# Antibody variants against the TBC1D2B PH domain

The target was the pleckstrin homology (PH) domain of human TBC1 domain family member 2B. Its site combined strands bearing basic and hydrophobic side chains with the adjoining loops, and the binder was an antibody Fv.

Target sequence: PARLCGYLQKLSGKGPLRGYRSRWFVFDARRCYLYYFKSPQDALPLGHLDIADACFSYQGPDEAAEPGTEPPAHFQVHSAGAVTVLKAPNRQLMTYWLQELQQKRW

Starting binder: VH: EVQLVQSGAEVKKPGASVKVSCKASGYTFTDYSMHWVRQAPGQGLEWIGGIIFFADRKIYRRKFQGRVTMTADTSTSTVYMELSSLRSEDTAVYYCARYDTNYFDYWGQGTLVTVSS VL: DVQVTQSPSSLSASVGDRVTITCRSSQSLLNDDGKNLLSWYLHKPGKAPQLLIYEASKRASGVPDRFSGSGSGTDFTLTISSLQPEDFATYYCMQGSSQPFTFGQGTKVEIK

Structure prediction before any mutation:
């Protein structure tokens, strides 16, 4: 069975250093943690998100700010009193991640 | 209660190998990586490497690469560190330590390895 | 490799004294999530090292509140507000930001 993993951008940092940074995400269904790494070659994660009781939010497909703009590809993970903003390469992959995380945490 | 219980002291000659064990209890063994840190007489603490169970990976500090092998037996919740081609400067107390994110929260009692010519 | 350097290497103090130990890193230990990846350990001969402080300022479970940590980036301090008899030991800082993980050379706190 294929392991849920891939690159997402994570909104990180403080103040003027706040910005999206590319991270390698790996979901561990046993612990229900979404780990993130600097690269796939790293053995130790930079951190993790607890998915077990997480809530997800994102902008719906009909909520584009202006005609002709692409729907956003970012979503929020609400867990342990914190909000983490993740951005997929495109809207289709964002939807895939949301579906997979909600399905596989069972 | 998290406990890490290590094997007893060893005396070895230069060129030999030593294998130290560390038995973990009180938590789900594979949820945390396990690392080894040593302290030579009169010196500070030195990280050697670790086993990362989630990633099925082992990482070794460069100076030990080629001389150290870390293994585990998940059925007994035990990690092992084997150090080969021993030298007198390898005389130290060796500790296993459980890793949590960016720090070591629980440590074994230490195993003295003495290498004497 | 990231180097961490402690000051002083040793000190003498009496029970009840306020003790401060500093740790300086060759690179910033502040990560992308705003956490400073420095920890402090207490070590007595013949005993396992004991975690005191993680992420620069958070006390580990069971650690008395006379121990506090502060600092950010490259400069960090461990403070013992009122030294107790059981606090005479060697203290180590460690950076957990990048491999290899590295410890300071230690600060021995001795009875005056």
């Amino acid at each position: 069975p294929a392991r849920l993993c891939g690159y997402l951008q994570k909104l990180s940092g403080k103040g003027p250093l706040r910005g999206y940074r590319s991270r390698w995400f790996v979901f561990d269904a046993r612990r229900c943690y979404l780990y993130y790494f600097k690269s796939p070659q790293d053995a130790l994660p930079l951190g993790h998100l607890d998915i077990a009781d997480a809530c997800f939010s994102y902008q719906g497909p009909d909520e584009a700010a202006e005609p002709g703009t692409e729907p956003p590809a970012h979503f929020q993970v609400h867990s342990a009193g914190a909000v983490t903003v993740l951005k997929a390469p495109n809207r289709q992959l964002m939807t895939y991640w949301l579906q997979e995380l909600q399905q596989k945490r069972w | 209660e998290v406990q890490l219980v290590q094997s007893g002291a060893e005396v070895k000659k230069p060129g030999a190998s030593v294998k130290v064990s560390c038995k973990a209890s009180g938590y789900t063994f594979t949820d945390y990586s396990m690392h080894w840190v040593r302290q030579a007489p009169g010196q500070g603490l030195e990280w050697i490497g670790g086993i990362i169970f989630f990633a099925d990976r082992k990482i070794y500090r460069r100076k030990f690469q080629g001389r150290v092998t870390m293994t585990a037996d998940t059925s007994t919740s035990t990690v092992y560190m084997e150090l080969s081609s021993l030298r007198s400067e390898d005389t130290a107390v060796y500790y296993c330590a459980r890793y949590d994110t960016n720090y070591f929260d629980y440590w074994g009692q230490g195993t003295l390895v003495t290498v004497s010519s | 490799d990231v180097q961490v350097t402690q000051s002083p290497s040793s000190l003498s103090a009496s029970v009840g004294d306020r003790v401060t130990i500093t740790c300086r890193s060759s690179q910033s230990l502040l990560n992308d999530d705003g956490k400073n990846l420095l920890s402090w350990y207490l070590h007595k001969p013949g005993k396992a090292p004991q975690l005191l402080i993680y992420e620069a300022s958070k006390r580990a479970s069971g650690v008395p509140d006379r121990f506090s940590g502060s600092g950010s980036g490259t400069d960090f301090t461990l403070t013992i507000s009122s030294l107790q008899p059981e606090d005479f030991a060697t203290y180590y800082c460690m950076q957990g930001s990048s491999q290899p993980f590295t410890f300071g050379q230690g600060t021995k706190v001795e009875i005056k």

Binder residues carry H: or L: for the heavy or light chain and are numbered sequentially along each; target residues have no prefix. At the start, the Fv met the loop around A43 and L44, a hydrophobic patch at V26, Y35 and F37, and basic residues including K10, R23, R30 and R31.

All structures and effects came from computation, and none was measured by experiment. Each step was compared with the parent sequence, the best design up to that point.

## Step 1: L:D32I/L:D33L

Predicted binding with L:D32I/L:D33L worsened sharply. In CDR-L1, L:D32 had formed salt bridges with R21 and R23, while L:D33 had paired with K10 and hydrogen-bonded to Y36. The variant could not be placed reliably, probably because hydrophobic side chains left this basic patch without charge partners.

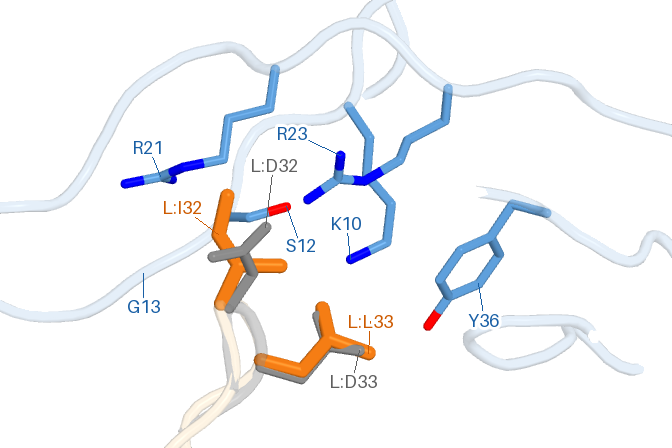
L:D32I/L:D33L laid onto the parent pose near K10, S12, G13, R21, R23 and Y36, with old side chains gray, new ones orange and target residues blue. The close-ups each come from a single predicted structure, whose polar contacts are dashed; a bond that most other predictions lack is treated as absent in the text.

## Step 2: H:R57H/L:P100T

H:R57H/L:P100T was predicted to weaken binding greatly. H:R57 in CDR-H2 had hydrogen-bonded to the Q41 backbone and rested against A43, whereas L:P100 in CDR-L3 had made no lasting contact. No dependable pose emerged. Histidine may have lacked the reach of arginine, or removing the proline may have loosened its loop.

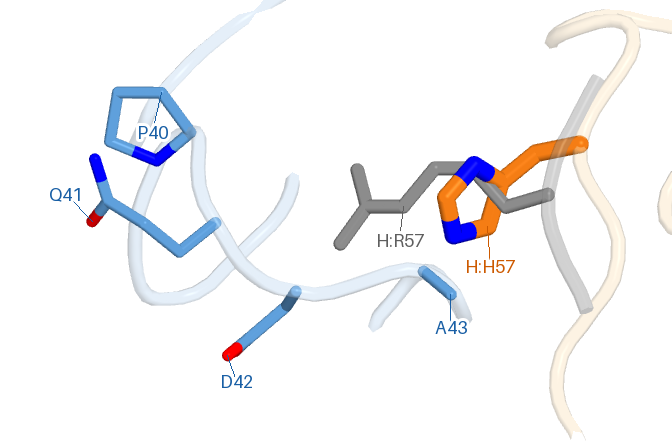
H:R57H beside P40, Q41, D42 and A43.

## Step 3: H:R57H/L:G34Y

Computed for H:R57H/L:G34Y: much weaker binding to the target. The arginine that reached Q41 was again replaced, and L:G34 in CDR-L1, which had only grazed K14, took on a bulky ring. The binding geometry was uncertain, and either swap could have been responsible.

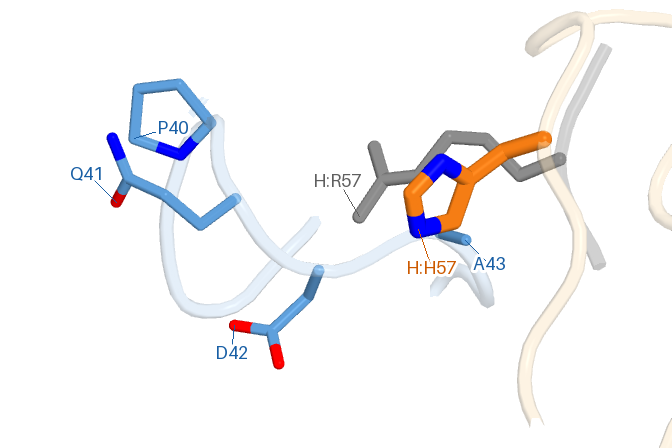
H:R57H with the target loop from P40 to A43.

## Step 4: H:S33R/H:I52G

If tested, H:S33R/H:I52G was expected to come out far behind the parent sequence. H:S33 in CDR-H1 had brushed L44, and H:I52 in CDR-H2 had lain against A43 and L44. Glycine plausibly removed hydrophobic cover while arginine crowded the leucine, although there was no trustworthy structure to confirm this.

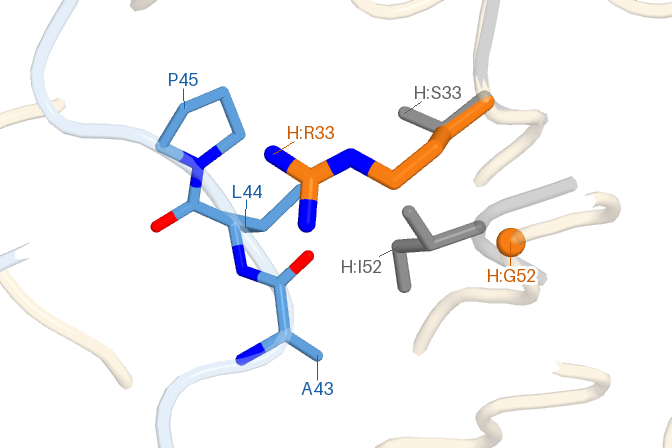
H:S33R/H:I52G overlaid on the parent pose, with A43, L44 and P45.

## Step 5: H:T28W/H:R57Y

As modelled, the H:T28W/H:R57Y variant seemed likely to bind far less tightly than the parent sequence. H:T28 in CDR-H1 had made only glancing contact with R30, while H:R57 had engaged Q41 and A43. As with histidine at this position, no convincing pose was found. That suggested the arginine mattered, though it had not been changed alone.

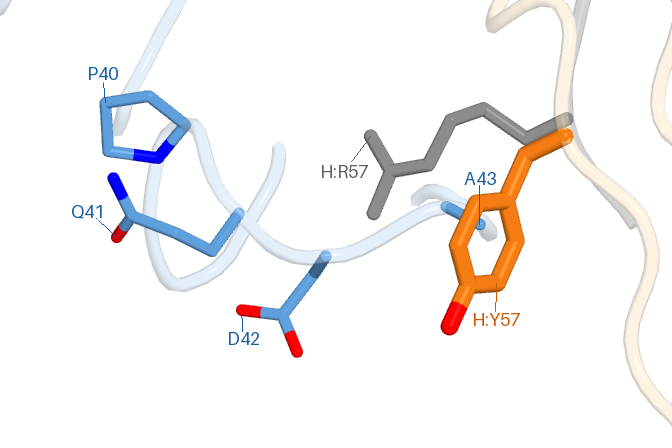
H:R57Y next to P40, Q41, D42 and A43.

## Step 6: H:Y99M/L:D32N

Modelled binding with H:Y99M/L:D32N fell steeply. H:Y99 in CDR-H3 had leaned on L44, and L:D32 had paired with R21 and R23; the variant had no well-defined placement. Asparagine keeps roughly the shape of aspartate without its charge, so lost salt bridges were one plausible cause, and the missing aromatic ring another.

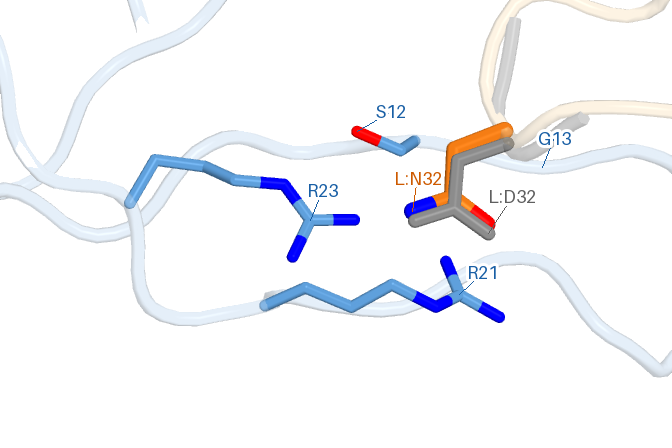
L:D32N superimposed on the parent pose, with S12, G13, R21 and R23.

## Step 7: H:D31Y/H:I52L

H:D31Y/H:I52L was predicted to weaken binding severely. H:D31 in CDR-H1 had formed salt bridges with R30 and R31, and H:I52 had covered A43 and L44. Tyrosine removed the charge and leucine moved a side-chain branch, but without a reliable pose their effects remained unclear. The starting binder stayed the parent sequence.

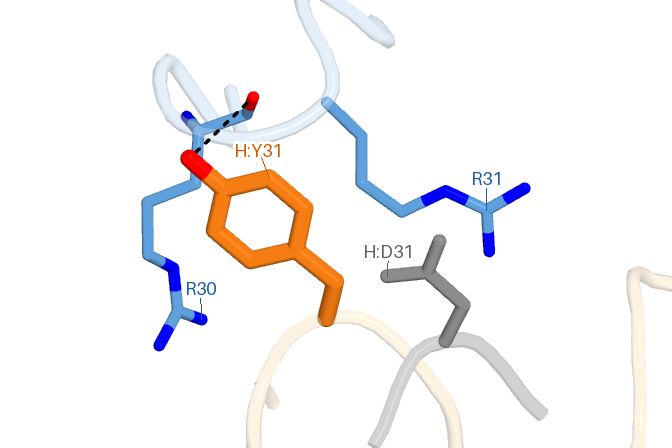
H:D31Y beside R30 and R31.

## Step 8: H:Y99N/H:T101V

Computed for H:Y99N/H:T101V: tighter binding to the target. Within CDR-H3, H:N99 kept the contact that tyrosine had made with L44, and H:V101 settled against G47 and H48, where threonine had found no steady partner.

The pose shifted. Framework residue H:W47 met A43, and H:R57 moved its hydrogen bond from the backbone of Q41 to that of P40, while H:I52 left L44 and H:D31 lost its backbone hydrogen bond to R31. The new valine packing and the smaller residue beside L44 may both have helped. Both swaps were carried forward in the new parent sequence.

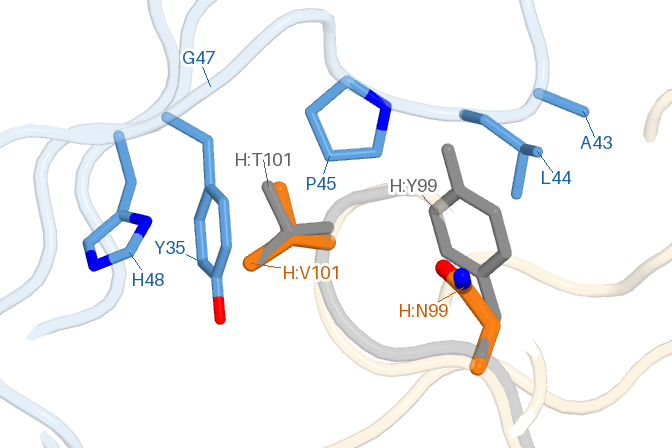
H:Y99N/H:T101V, with the old binder laid onto the new pose near Y35, A43, L44, P45, G47 and H48.

## Step 9: H:D31Y/H:I59Y

In a test, H:D31Y/H:I59Y was expected to fall behind the parent sequence. H:D31 had touched R31 and sat near the like-charged D28; tyrosine lay against R30 and R31. In CDR-H2, H:Y59 kept the isoleucine's contacts with Q41 and A43 and added hydrogen bonds to the P40 and D42 backbones. These local gains did not explain the decline, although L:L37 did lose contact with L46.

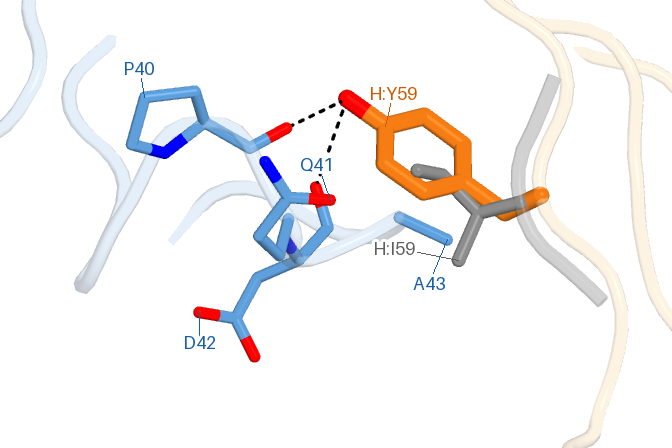
H:I59Y alongside P40, Q41, D42 and A43.

## Step 10: H:D31Y/L:Q99G

By prediction, the H:D31Y/L:Q99G variant bound about as tightly as the parent sequence. H:Y31 again rested on R30 and R31. In CDR-L3, L:Q99 had hydrogen-bonded to the Q41 and A43 backbones and touched D42, whereas glycine merely skimmed L44. Other contacts rearranged, with H:R57 bonding to Q41 and H:V101 reaching Y35 as H:W47 left A43. Gains and losses may have cancelled, and neither swap was kept.

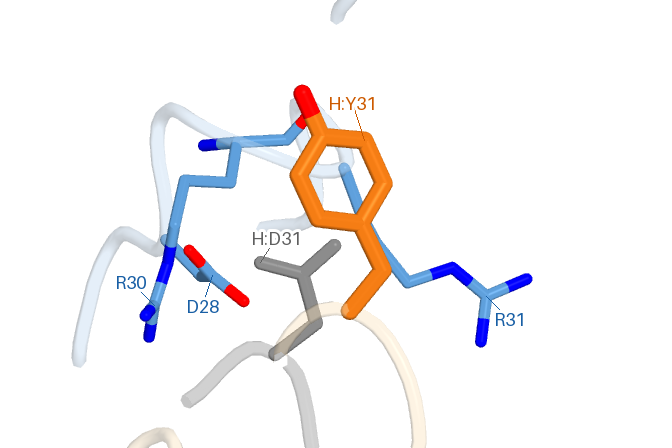
H:D31Y with D28, R30 and R31.

## Step 11: H:Y32H/H:I59L

Predicted binding with H:Y32H/H:I59L worsened greatly. H:Y32 in CDR-H1 had lain against R31, and H:I59 against Q41 and A43. The variant gave no credible pose, which suggested that at least one of these positions was sensitive to side-chain shape.

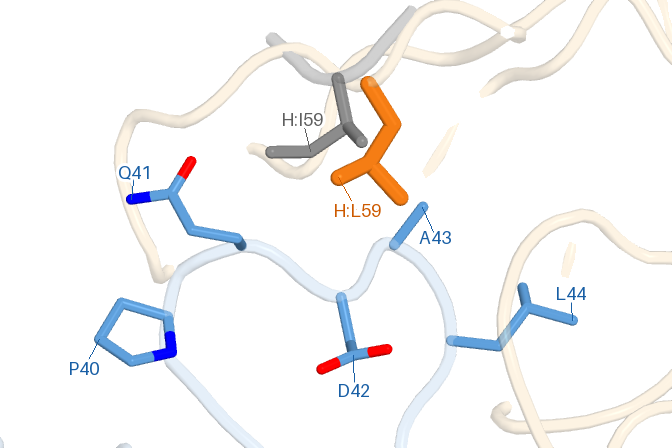
H:I59L laid onto the parent pose, with P40 through L44.

## Step 12: H:F54N/H:D56E

H:F54N/H:D56E was predicted to weaken binding. In CDR-H2, H:F54 had covered V26, D28, Y35 and F37, but asparagine made only a backbone hydrogen bond to R3. H:E56 turned a marginal contact with R3 into a salt bridge, and CDR-H3 gained contacts with Y35 and P45. These additions apparently could not make up for removing an aromatic ring from a largely hydrophobic patch.

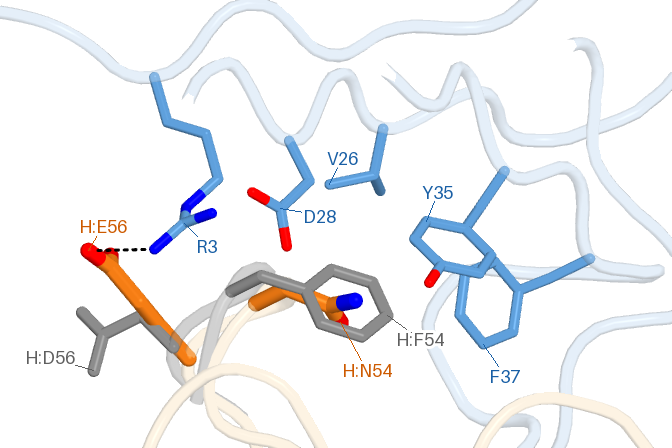
H:F54N/H:D56E near R3, V26, D28, Y35 and F37.

## Step 13: L:Q99N/L:F101P

Computed for L:Q99N/L:F101P: much tighter binding to the target. In CDR-L3, the shorter L:N99 still touched D42 and bonded to the A43 backbone, but exchanged the bond to Q41 for a backbone hydrogen bond with D42. L:F101 had contacted A43 and L44, while proline met only L44. H:F104 also reached L44 as H:H35 withdrew from it, and H:T30 lost a hydrogen bond to R30.

Smaller side chains and a stiffer CDR-L3 may have seated the target loop better, though the two effects could not be separated. Both swaps entered the parent sequence.

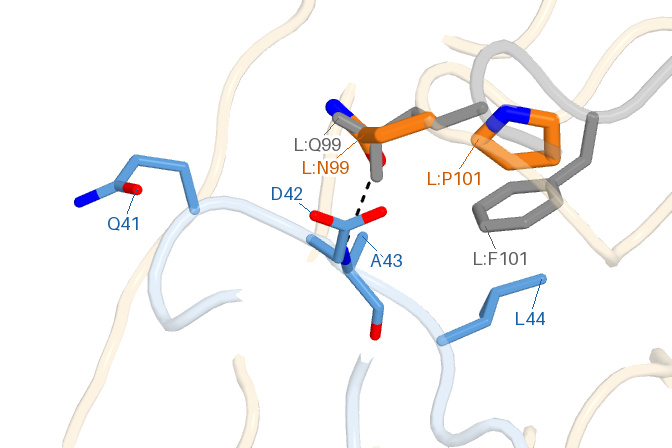
L:Q99N/L:F101P beside Q41, D42, A43 and L44.

## Step 14: H:D31Y/L:N99S

If tested, H:D31Y/L:N99S was expected to come out roughly level with the parent sequence. L:S99 reproduced the asparagine's contacts with D42 and A43. H:Y31 gave up a salt bridge with R30 but lay against R30 and R31 and made a backbone hydrogen bond to the latter, while H:T30 bonded to R30. The exchange appeared even, and the parent sequence was retained.

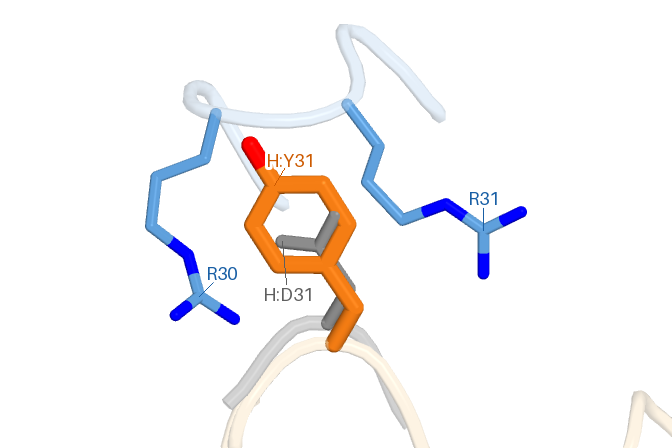
H:D31Y next to R30 and R31.

## Step 15: H:N99F/L:D32R

As modelled, the H:N99F/L:D32R variant seemed likely to bind far less tightly than the parent sequence. H:F99 preserved contact with L44. L:D32 had paired with K10 and R23 and hydrogen-bonded to S12 and G13, whereas arginine lost these interactions and put a positive charge near R23. The pose shifted, and CDR-H1 lost packing against R31. Repulsion was a likely cause, though the bulkier phenylalanine may have contributed.

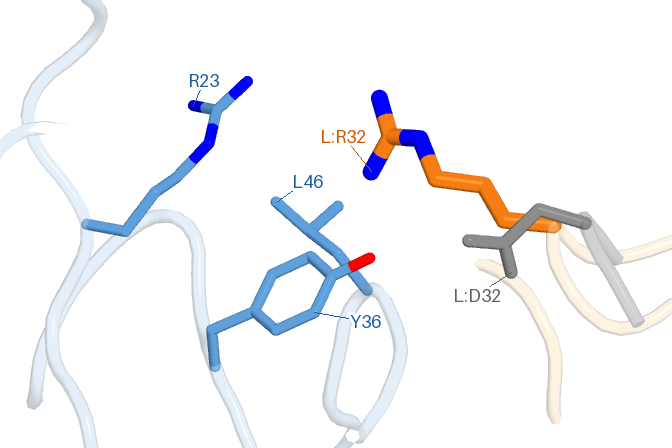
L:D32R, with the old binder laid onto the new pose near R23, Y36 and L46.

## Step 16: H:Y32W/H:H35F

Computed binding with H:Y32W/H:H35F worsened. In CDR-H1, H:W32 kept the tyrosine's contact with R31, and H:F35 touched L44 as well as the histidine's partner A43. In CDR-H2, however, H:A55, H:R57 and H:I59 lost packing against V26, P40 and Q41, respectively. The larger rings may have displaced that loop.

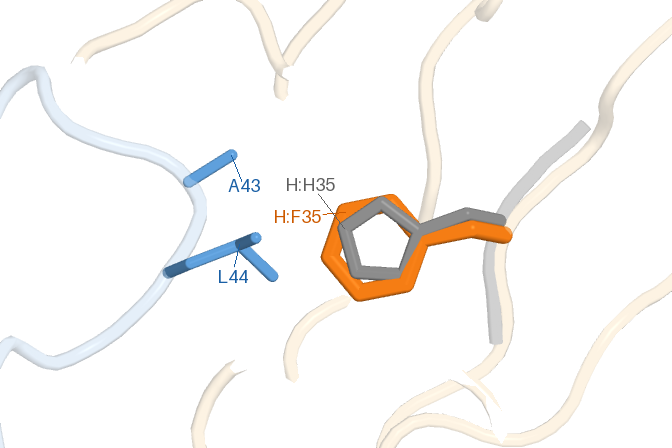
H:H35F beside A43 and L44.

## The resulting design and what the target wants

The best design carried H:Y99N/H:T101V/L:Q99N/L:F101P. It was predicted to bind far better than the start, with a confidently modelled interface.

Final sequence: VH: EVQLVQSGAEVKKPGASVKVSCKASGYTFTDYSMHWVRQAPGQGLEWIGGIIFFADRKIYRRKFQGRVTMTADTSTSTVYMELSSLRSEDTAVYYCARNDVNYFDYWGQGTLVTVSS VL: DVQVTQSPSSLSASVGDRVTITCRSSQSLLNDDGKNLLSWYLHKPGKAPQLLIYEASKRASGVPDRFSGSGSGTDFTLTISSLQPEDFATYYCMQGSSNPPTFGQGTKVEIK

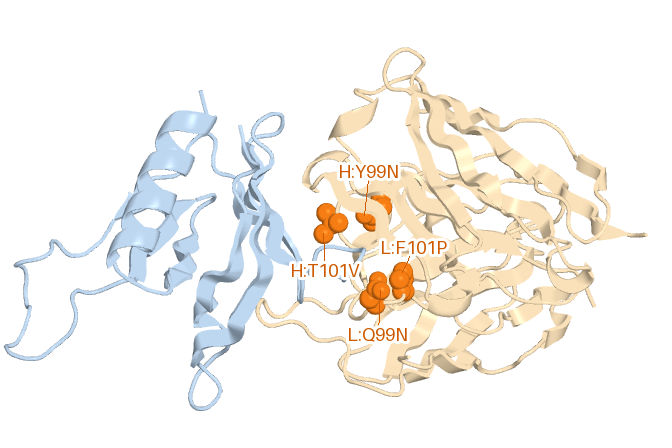
The whole final complex, with the target pale blue, the binder pale orange and side chains that differ from the start as orange spheres.

The predictions favored a close fit around the target loop from P40 to L44. Compact residues suited it: asparagine at H:99, proline at L:101 and a small polar side chain at L:99, where asparagine and serine made the same contacts. Valine at H:101 added nonpolar contact at G47. These preferences all came from paired swaps, so they apply most safely in those combinations.

Around that center, the models favored acidic residues at L:32 and L:33 facing K10 and R23, an aromatic ring at H:54 over V26, Y35 and F37, arginine at H:57 reaching the loop backbone, and isoleucines at H:52 and H:59 against A43. H:31 appeared more tolerant, since tyrosine there featured in variants that held level as well as in ones that declined.

The predictions argued against neutralizing or reversing the CDR-L1 charge, trading the H:54 ring for polar contacts, or enlarging H:32 and H:35 together. An extra hydrogen bond or salt bridge did not ensure better predicted binding when packing was lost elsewhere.